The binder covers a patch of bacterial 6,7-dimethyl-8-ribityllumazine synthase where a helix presents phenylalanines among charged side chains, next to a loop of proline and histidines. The binder itself is a helical miniprotein of 75 residues.

Target sequence: MQPTAINSKSHANERIAFIQASWHKDIVDQSRKGFLAEITRLGYSENDIDLFEVGGAFEIPLHAKLLANTGRYAGIVAAGLVVDGGIYRHEFVAQSVISGLMQVQLETQVPVFSVVLTPHHFHAGEEHHKFFFEHFVHKGEEAARTCADTLAKVRQLHHLAAPQKAAG

Starting binder: MRKIRNEEDARAVLEEMYAKLEEKGVDYDPDFIDSFVSVTDLAIQALEALYDNGIIDDEEVAKYLAAWAEYLQNR

Modelled complex:
């Protein structure tokens, strides 16, 4: 099995926007690292990925909407870490961001892949930091796989009459 | 806290967390998204449920996270 077997179908003229929040940048950067490593293993060029930083997770939905409306992006990845600074504040921010990303997706029909994690119990302690530092790498890799798979399926939907090989 | 060496161990620990929730009578239903929910995502949800229901404390949360981080680092 070859990871590069995907390259024949998935990325001609498909650009991806990667939006990341700056809060907890050292942790969130791990998702970008994981995403770039995996998406390139799947056959994309780093030149197909445009990177955008925003101040905080609350700003992500507007950026996603504006980028989707440019018509330049086949998909948008959103990465952030929303932690509890107080129960009500965390819940409002977390819900607003996630709901906003879903709304962008439905309104623009540009797929949005969320790596916005919203843990209740994040502390600035070593164990919590180490866990999310490692976990975000894997979330980034998962987002890359999901993104590549979704874009391929969307492309197939646009070409319903096109011939397809029987092998999956 | 048992050592988590691989995905099989991770799933075993996850099932132990589900059993603790069941033992305490918590009606727990993890959020699934069928294409990209990992055992780690399920573990975070279960861990938070254990904590929110008073079944484990901050020290136990830290032990789970440390063991799980080691698994992720070596995966």
């Amino acid at each position: 099995m070859q990871p590069t077997a995907i390259n024949s179908k998935s990325h001609a003229n498909e650009r991806i926007a990667f939006i990341q929040a700056s809060w907890h940048k050292d942790i969130v950067d791990q998702s970008r690292k994981g995403f770039l490593a995996e998406i390139t293993r799947l056959g994309y060029s780093e030149n197909d990925i445009d990177l955008f930083e925003v101040g905080g997770a609350f700003e992500i939905p507007l950026h996603a909407k504006l980028l989707a409306n440019t018509g330049r992006y086949a998909g948008i990845v959103a990465a952030g870490l929303v932690v509890d600074g107080g129960i009500y504040r965390h819940e409002f921010v977390a819900q607003s961001v996630i709901s906003g990303l879903m709304q962008v997706q439905l309104e623009t029909q540009v797929p949005v892949f969320s790596v916005v994690l919203t843990p209740h119990h994040f502390h600035a302690g070593e164990e919590h930091h180490k866990f999310f530092f490692e976990h975000f790498v894997h979330k980034g890799e998962e987002a890359a796989r999901t993104c590549a798979d979704t874009l391929a399926k969307v492309r197939q939907l646009h070409h319903l009459a096109a011939p397809q090989k029987a092998a999956g | 806290m048992r050592k988590i060496r691989n995905e099989e161990d991770a799933r075993a620990v996850l099932e132990e967390m589900y059993a603790k929730l069941e033992e305490k009578g918590v009606d727990y239903d993890p959020d699934f998204i069928d294409s990209f929910v990992s055992v780690t995502d399920l573990a975070i949800q279960a861990l938070e449920a254990l904590y929110d229901n008073g079944i484990i404390d901050d020290e136990e949360v830290a032990k789970y996270l440390a063991a799980w981080a080691e698994y992720l680092q070596n995966r």

All structures and outcomes here are computed predictions, and none has been tested in the laboratory. Each candidate makes one or more swaps in the parent, the best design so far. Residues numbered up to 75 are the binder's, and higher numbers are the target's. At the start, binder helices 2 and 3 gather around target F131, while binder E48 reaches the histidine loop and D41 forms a salt bridge with target K139.

## Candidate 1: F36Y, S38N, L65N

Together, F36Y, S38N and L65N are predicted to impair binding. Loop residues F36 and S38 only graze the target, whereas L65 in helix 3 rests against E127, H128 and F131. A polar asparagine may suit that site poorly, but the candidate cannot be placed reliably and no swap is isolated.

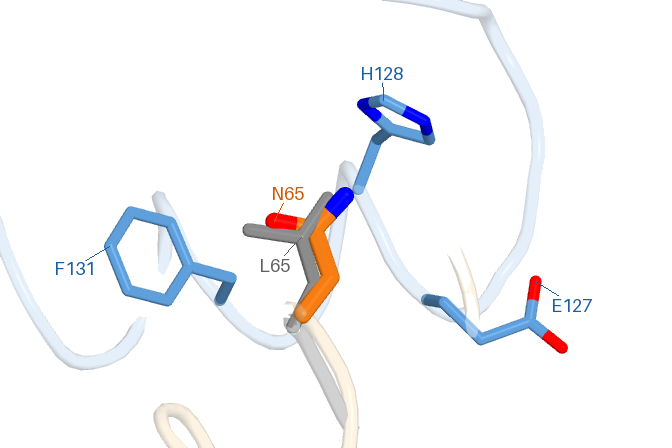
L65N overlaid on the parent's pose near target E127, H128 and F131, with the old side chain gray, the new one orange and target residues blue. In every panel, a dashed line is a polar contact in that particular model; only those that persist from model to model count as bonds in the text.

## Candidate 2: I44Y

With I44Y, predicted affinity increases greatly. The isoleucine in helix 2 touches target F131 and H135, while tyrosine keeps F131 and reaches P119 and F132. Its ring probably fills this hydrophobic recess more completely. This candidate becomes the parent.

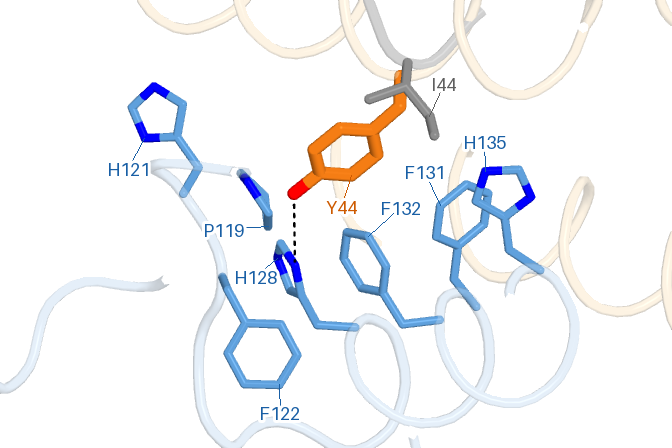
I44Y among target P119, F131, F132 and H135.

## Candidate 3: Y44G

Y44G is strongly disfavored by the calculation. Glycine gives up the contacts with target P119, F131 and F132, presumably leaving the recess empty, and may also loosen helix 2. Tyrosine stays.

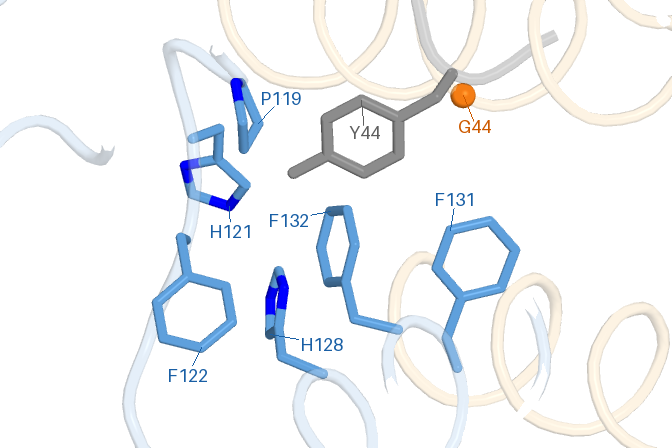
Y44G beside target P119, F131 and F132.

## Candidate 4: E48R, D52G, A66L

The combination of E48R, D52G and A66L underperforms badly in silico. In the parent's helix 2, E48 hydrogen bonds to the backbone of target H120 and H121, and D52 bonds to H121. A66 in helix 3 only brushes E127. Losing both carboxylates may release the histidine loop, though no dependable pose emerges to show it.

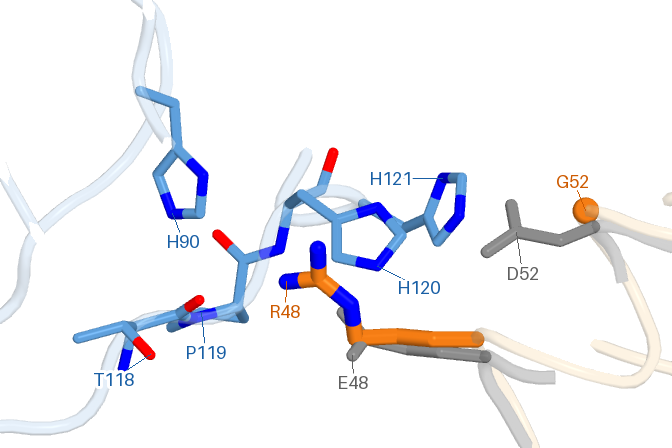
E48R and D52G overlaid on the parent's pose near target P119, H120 and H121.

## Candidate 5: I33Y, Y44L, E48D

I33Y, Y44L and E48D are jointly predicted to be highly deleterious. Leucine retains target F131 and F132 but misses P119, and the shorter aspartate bonds to the backbone of H120 but no longer H121. Loop position 33 loses its faint contacts. Reduced reach from helix 2 is a plausible cause, though the effects cannot be separated.

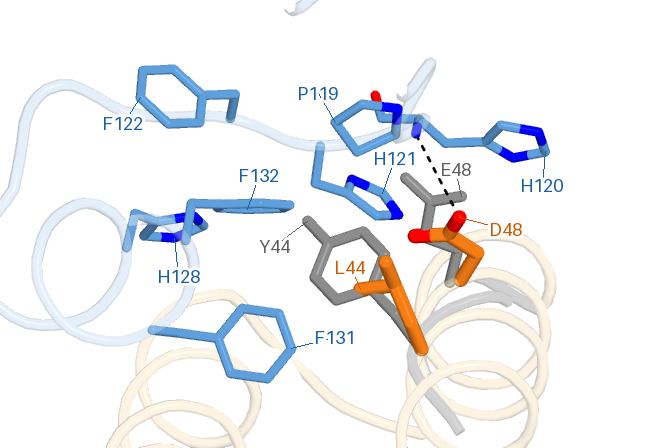
E48D and Y44L facing target P119, H120, H121, F131 and F132.

## Candidate 6: D34Q, F36T, A62D

The set D34Q, F36T and A62D is predicted to improve binding. In the binder loop, T36 trades phenylalanine's broad contact for hydrogen bonds to target K139 and E142, while Q34 gives up a bond to S114 and a salt bridge with K139. D62 in helix 3 sits near the like-charged E127, and Y44 gains a bond to the H121 backbone. The new bonds may outweigh the costs, and all three swaps are carried forward.

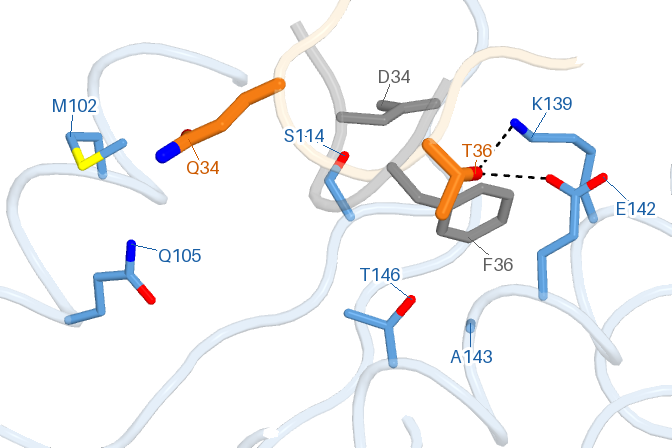
F36T and D34Q near target S114, K139, E142 and T146.

## Candidate 7: Y44I

On the reversion Y44I, predicted affinity decreases sharply. Isoleucine holds only target F131, losing P119, F132 and the bond to H121, and binder T36 sheds some of its hydrogen bonding. The aromatic ring appears important in this parent too.

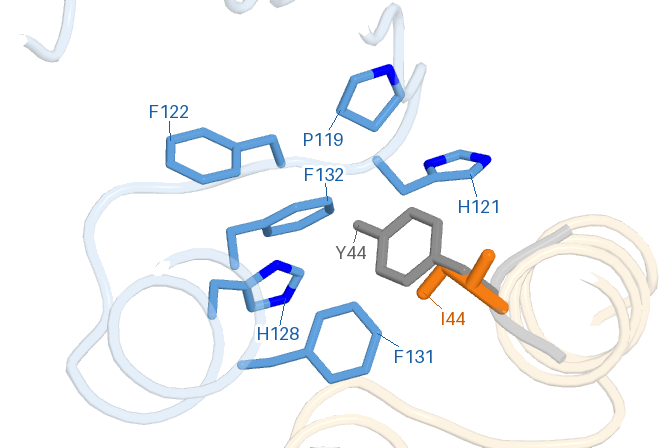
Y44I beside target P119, H121, F131 and F132.

## Candidate 8: T36E, T40V, Y44I

Combining T36E, T40V and Y44I is disfavored by the calculation. I44 again meets only target F131, and V40 in helix 2 keeps threonine's neighbors. E36 exchanges the T36 hydrogen bonds for a salt bridge with R145, close to the like-charged E142. The setback is milder than with Y44I alone, so the added swaps may partly compensate.

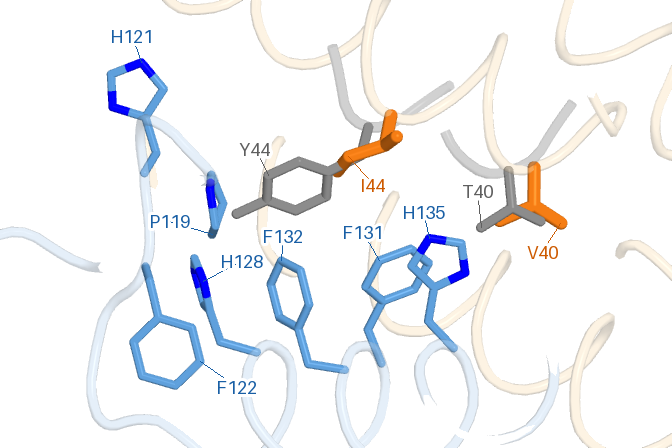
Y44I and T40V near target P119, F131, F132 and H135.

## Candidate 9: T36H, Y51K, A69Y

A candidate bearing T36H, Y51K and A69Y underperforms in silico. H36 loses the bonds to target K139 and E142. K51 in helix 2 still meets H121, and Y69 in helix 3 adds contact with E134 as nearby L72 and Q73 lose some of theirs. Either the loosened loop or a crowded helix could be responsible.

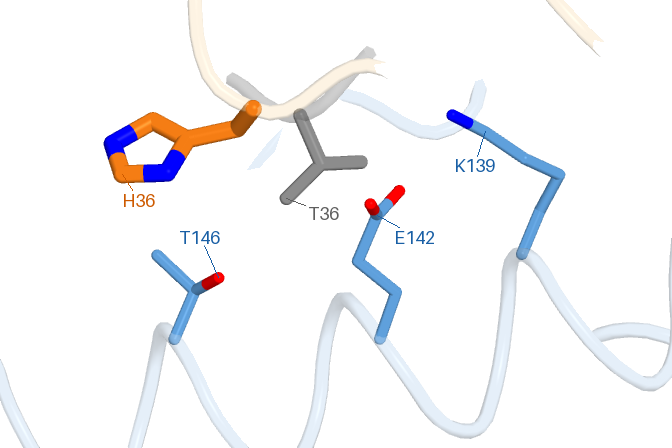
T36H beside target K139, E142 and T146.

## Candidate 10: T36K, E48S

Pairing T36K with E48S is predicted to impair binding. Lysine only skims target E142 despite its opposite charge, and serine seems too short to engage H120 and H121. Both positions lose their hydrogen bonds, so either could account for the decline.

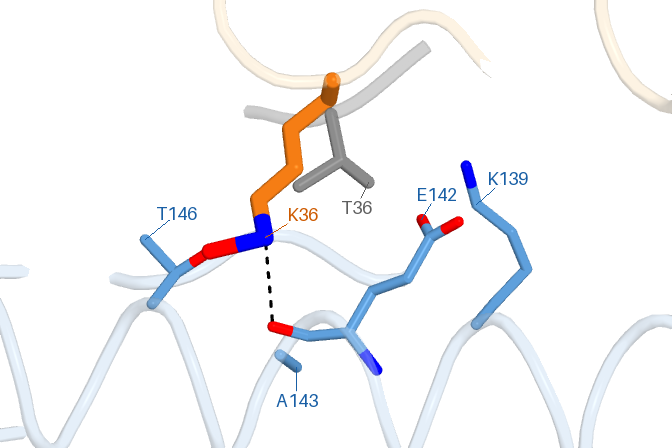
T36K near target K139, E142, A143 and T146.

## Candidate 11: I33H

I33H is predicted to be neutral. The parent's isoleucine has no lasting contact, whereas histidine touches target I98, and binder S35 gains a backbone bond with S114. These additions bring no evident advantage, and the parent is kept.

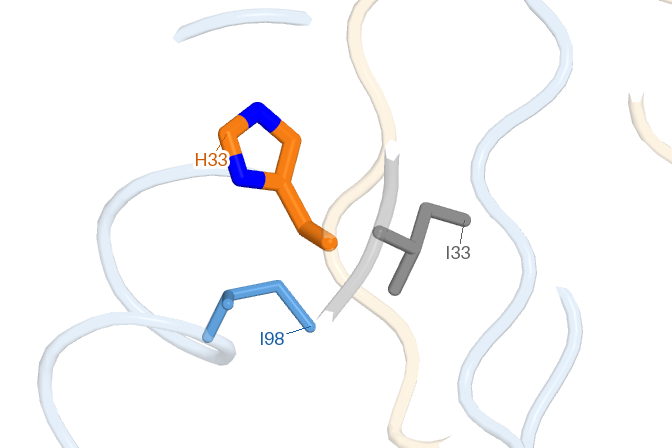
I33H next to target I98.

## Candidate 12: Y44W

Y44W leaves predicted affinity essentially unchanged. Tryptophan covers target P119, H121, F131 and F132 without tyrosine's bond to the H121 backbone. This suggests that a large aromatic surface matters more than the hydroxyl. The parent retains tyrosine.

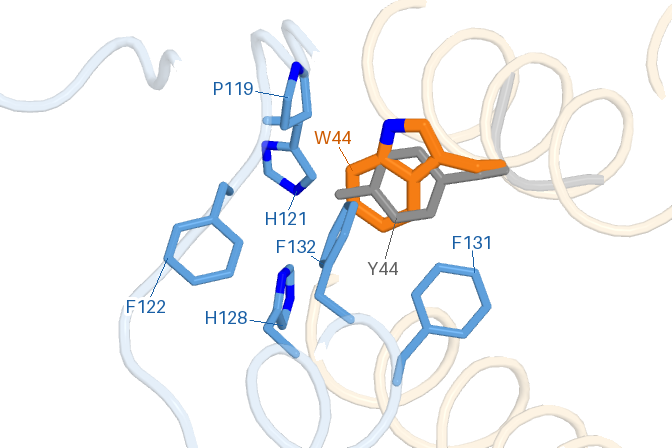
Y44W among target P119, H121, F131 and F132.

## Candidate 13: E48L, A69K

E48L with A69K is predicted to be severely deleterious. Leucine cannot reproduce glutamate's hydrogen bonds to target H120 and H121, and lysine would bring a positive charge to where alanine meets K130. Both explanations are tentative, since the candidate finds no trustworthy placement.

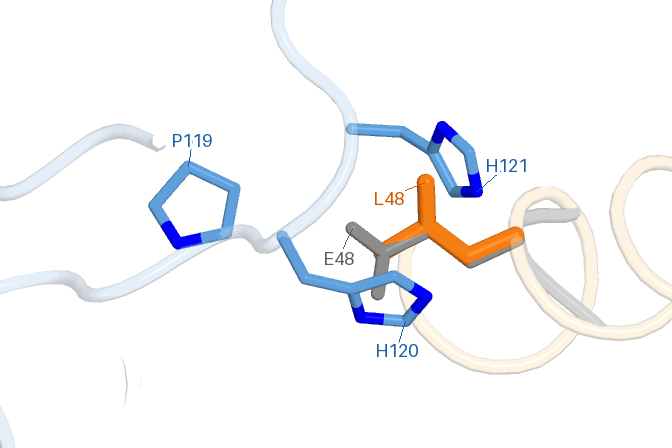
E48L overlaid on the parent's pose beside target P119, H120 and H121.

## Candidate 14: D29R, S35T

With D29R and S35T, the candidate outperforms the parent in silico. S35 only brushes a target strand, but T35 lies against F113 and pairs with the backbone of S114. Binder I33 now reaches A94 and V97, and D31 bonds to H120. Threonine's branched side chain may favor an extended loop, although R29, which like D29 has no stable contact, could act indirectly. Both swaps enter the parent.

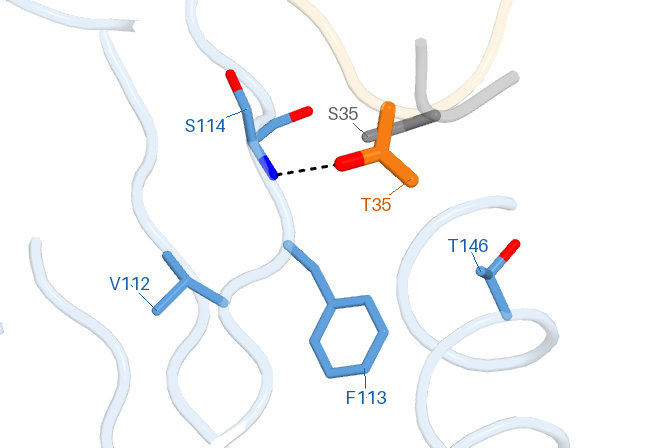
S35T alongside target V112, F113, S114 and T146.

## Candidate 15: T40V

Under T40V, predicted affinity decreases. Valine matches threonine in shape and meets the same target residues, F131 and H135, so local contacts do not explain the result. Farther away, binder D31 loses its bond to H120.

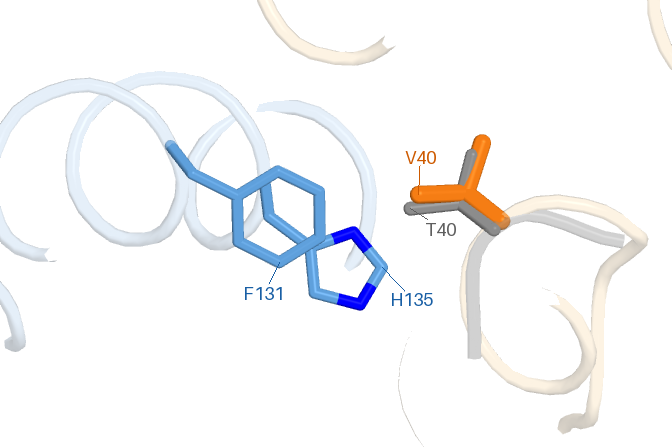
T40V against target F131 and H135.

## Candidate 16: K20M, L47I, A69T

K20M, L47I and A69T together are neither favored nor disfavored by the calculation. Positions 20 and 47, in helices 1 and 2, stay off the interface. T69 keeps contact with target K130 and adds a bond to the F131 backbone, without net benefit. None is retained.

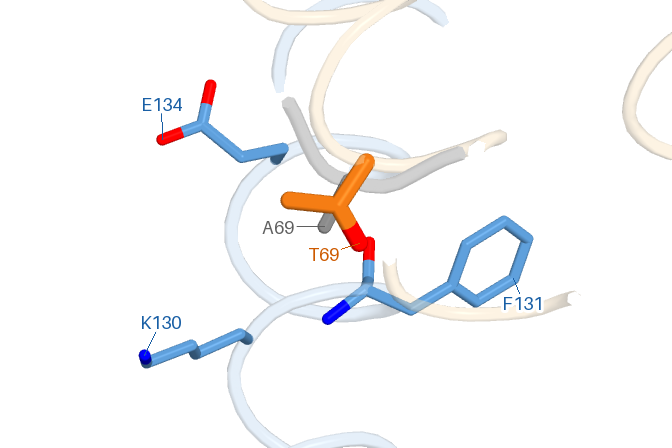
A69T near target K130, F131 and E134.

## Candidate 17: R11E, I33H, Q73K

The trio R11E, I33H and Q73K roughly matches the parent in silico. Position 11 in helix 1 is off the interface, and K73 touches target E134 as glutamine does. H33 gives up V97 and V116 but bonds to T118, perhaps an even trade of hydrophobic for polar contact. The parent stands.

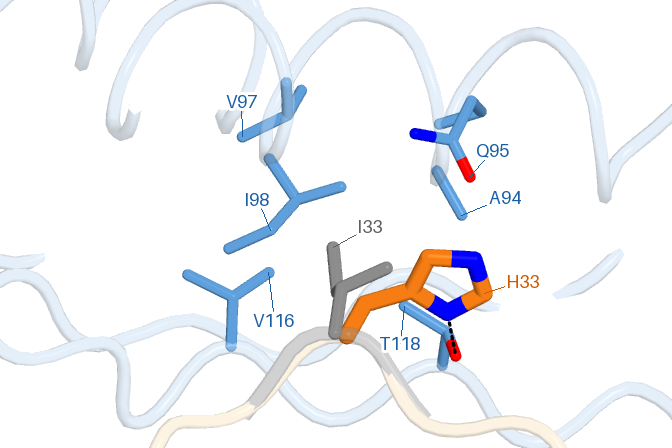
I33H among target A94, V97, I98, V116 and T118.

## Candidate 18: E22A

E22A is predicted to be deleterious. Neither side chain at this helix 1 position engages the target, yet binder D31 loses H120, and I33 loses A94 and V97. An indirect shift of the loop is possible, but the contacts reveal no mechanism.

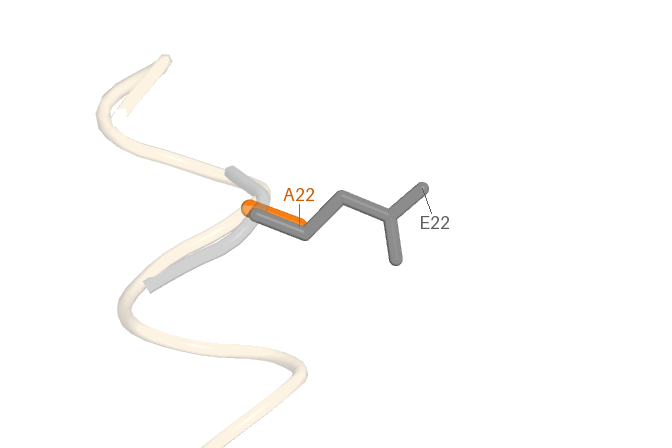
E22A, with no target residue near enough to be drawn.

## The resulting design

Candidate 14 is the best overall, with predicted binding far better than at the start. It carries D29R, D34Q, S35T, F36T, I44Y and A62D.

Final binder: MRKIRNEEDARAVLEEMYAKLEEKGVDYRPDFIQTTVSVTDLAYQALEALYDNGIIDDEEVDKYLAAWAEYLQNR

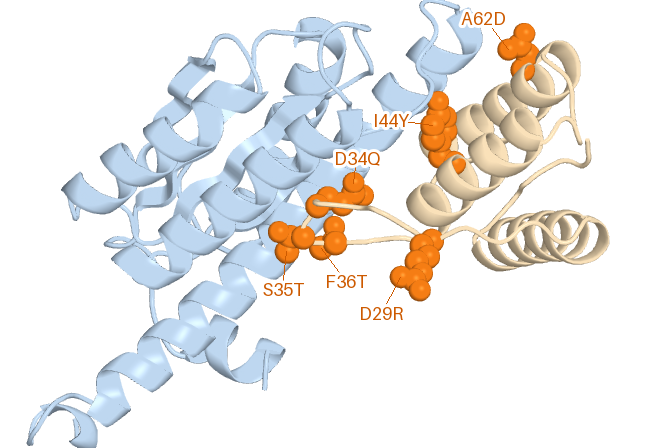
The final complex, with the target pale blue, the binder pale orange and side chains that differ from the start as orange spheres.

The predictions most clearly favor a large aromatic residue, tyrosine or tryptophan, at binder position 44, spanning target P119, F131 and F132. Binder T40, L65, W68 and L72 complete the enclosure of F131, with threonine preferred over valine at 40.

Around that core, the favored designs use hydrogen bonds. Binder E48 and D52 hold the histidine loop, D41 engages target H135 and K139, T36 bonds to K139 and E142, and T35 follows the strand at S114. The preferences at 35, 36, 48 and 52 rest on combined swaps and are less certain, while D41 is never varied. Position 33 accepts isoleucine or histidine.

The calculations argue against glycine or an aliphatic residue at 44 and, more tentatively, against replacing glutamate at 48 or putting a larger side chain at 36. They also counsel care away from the interface, where even the loss of binder E22 carries a predicted cost.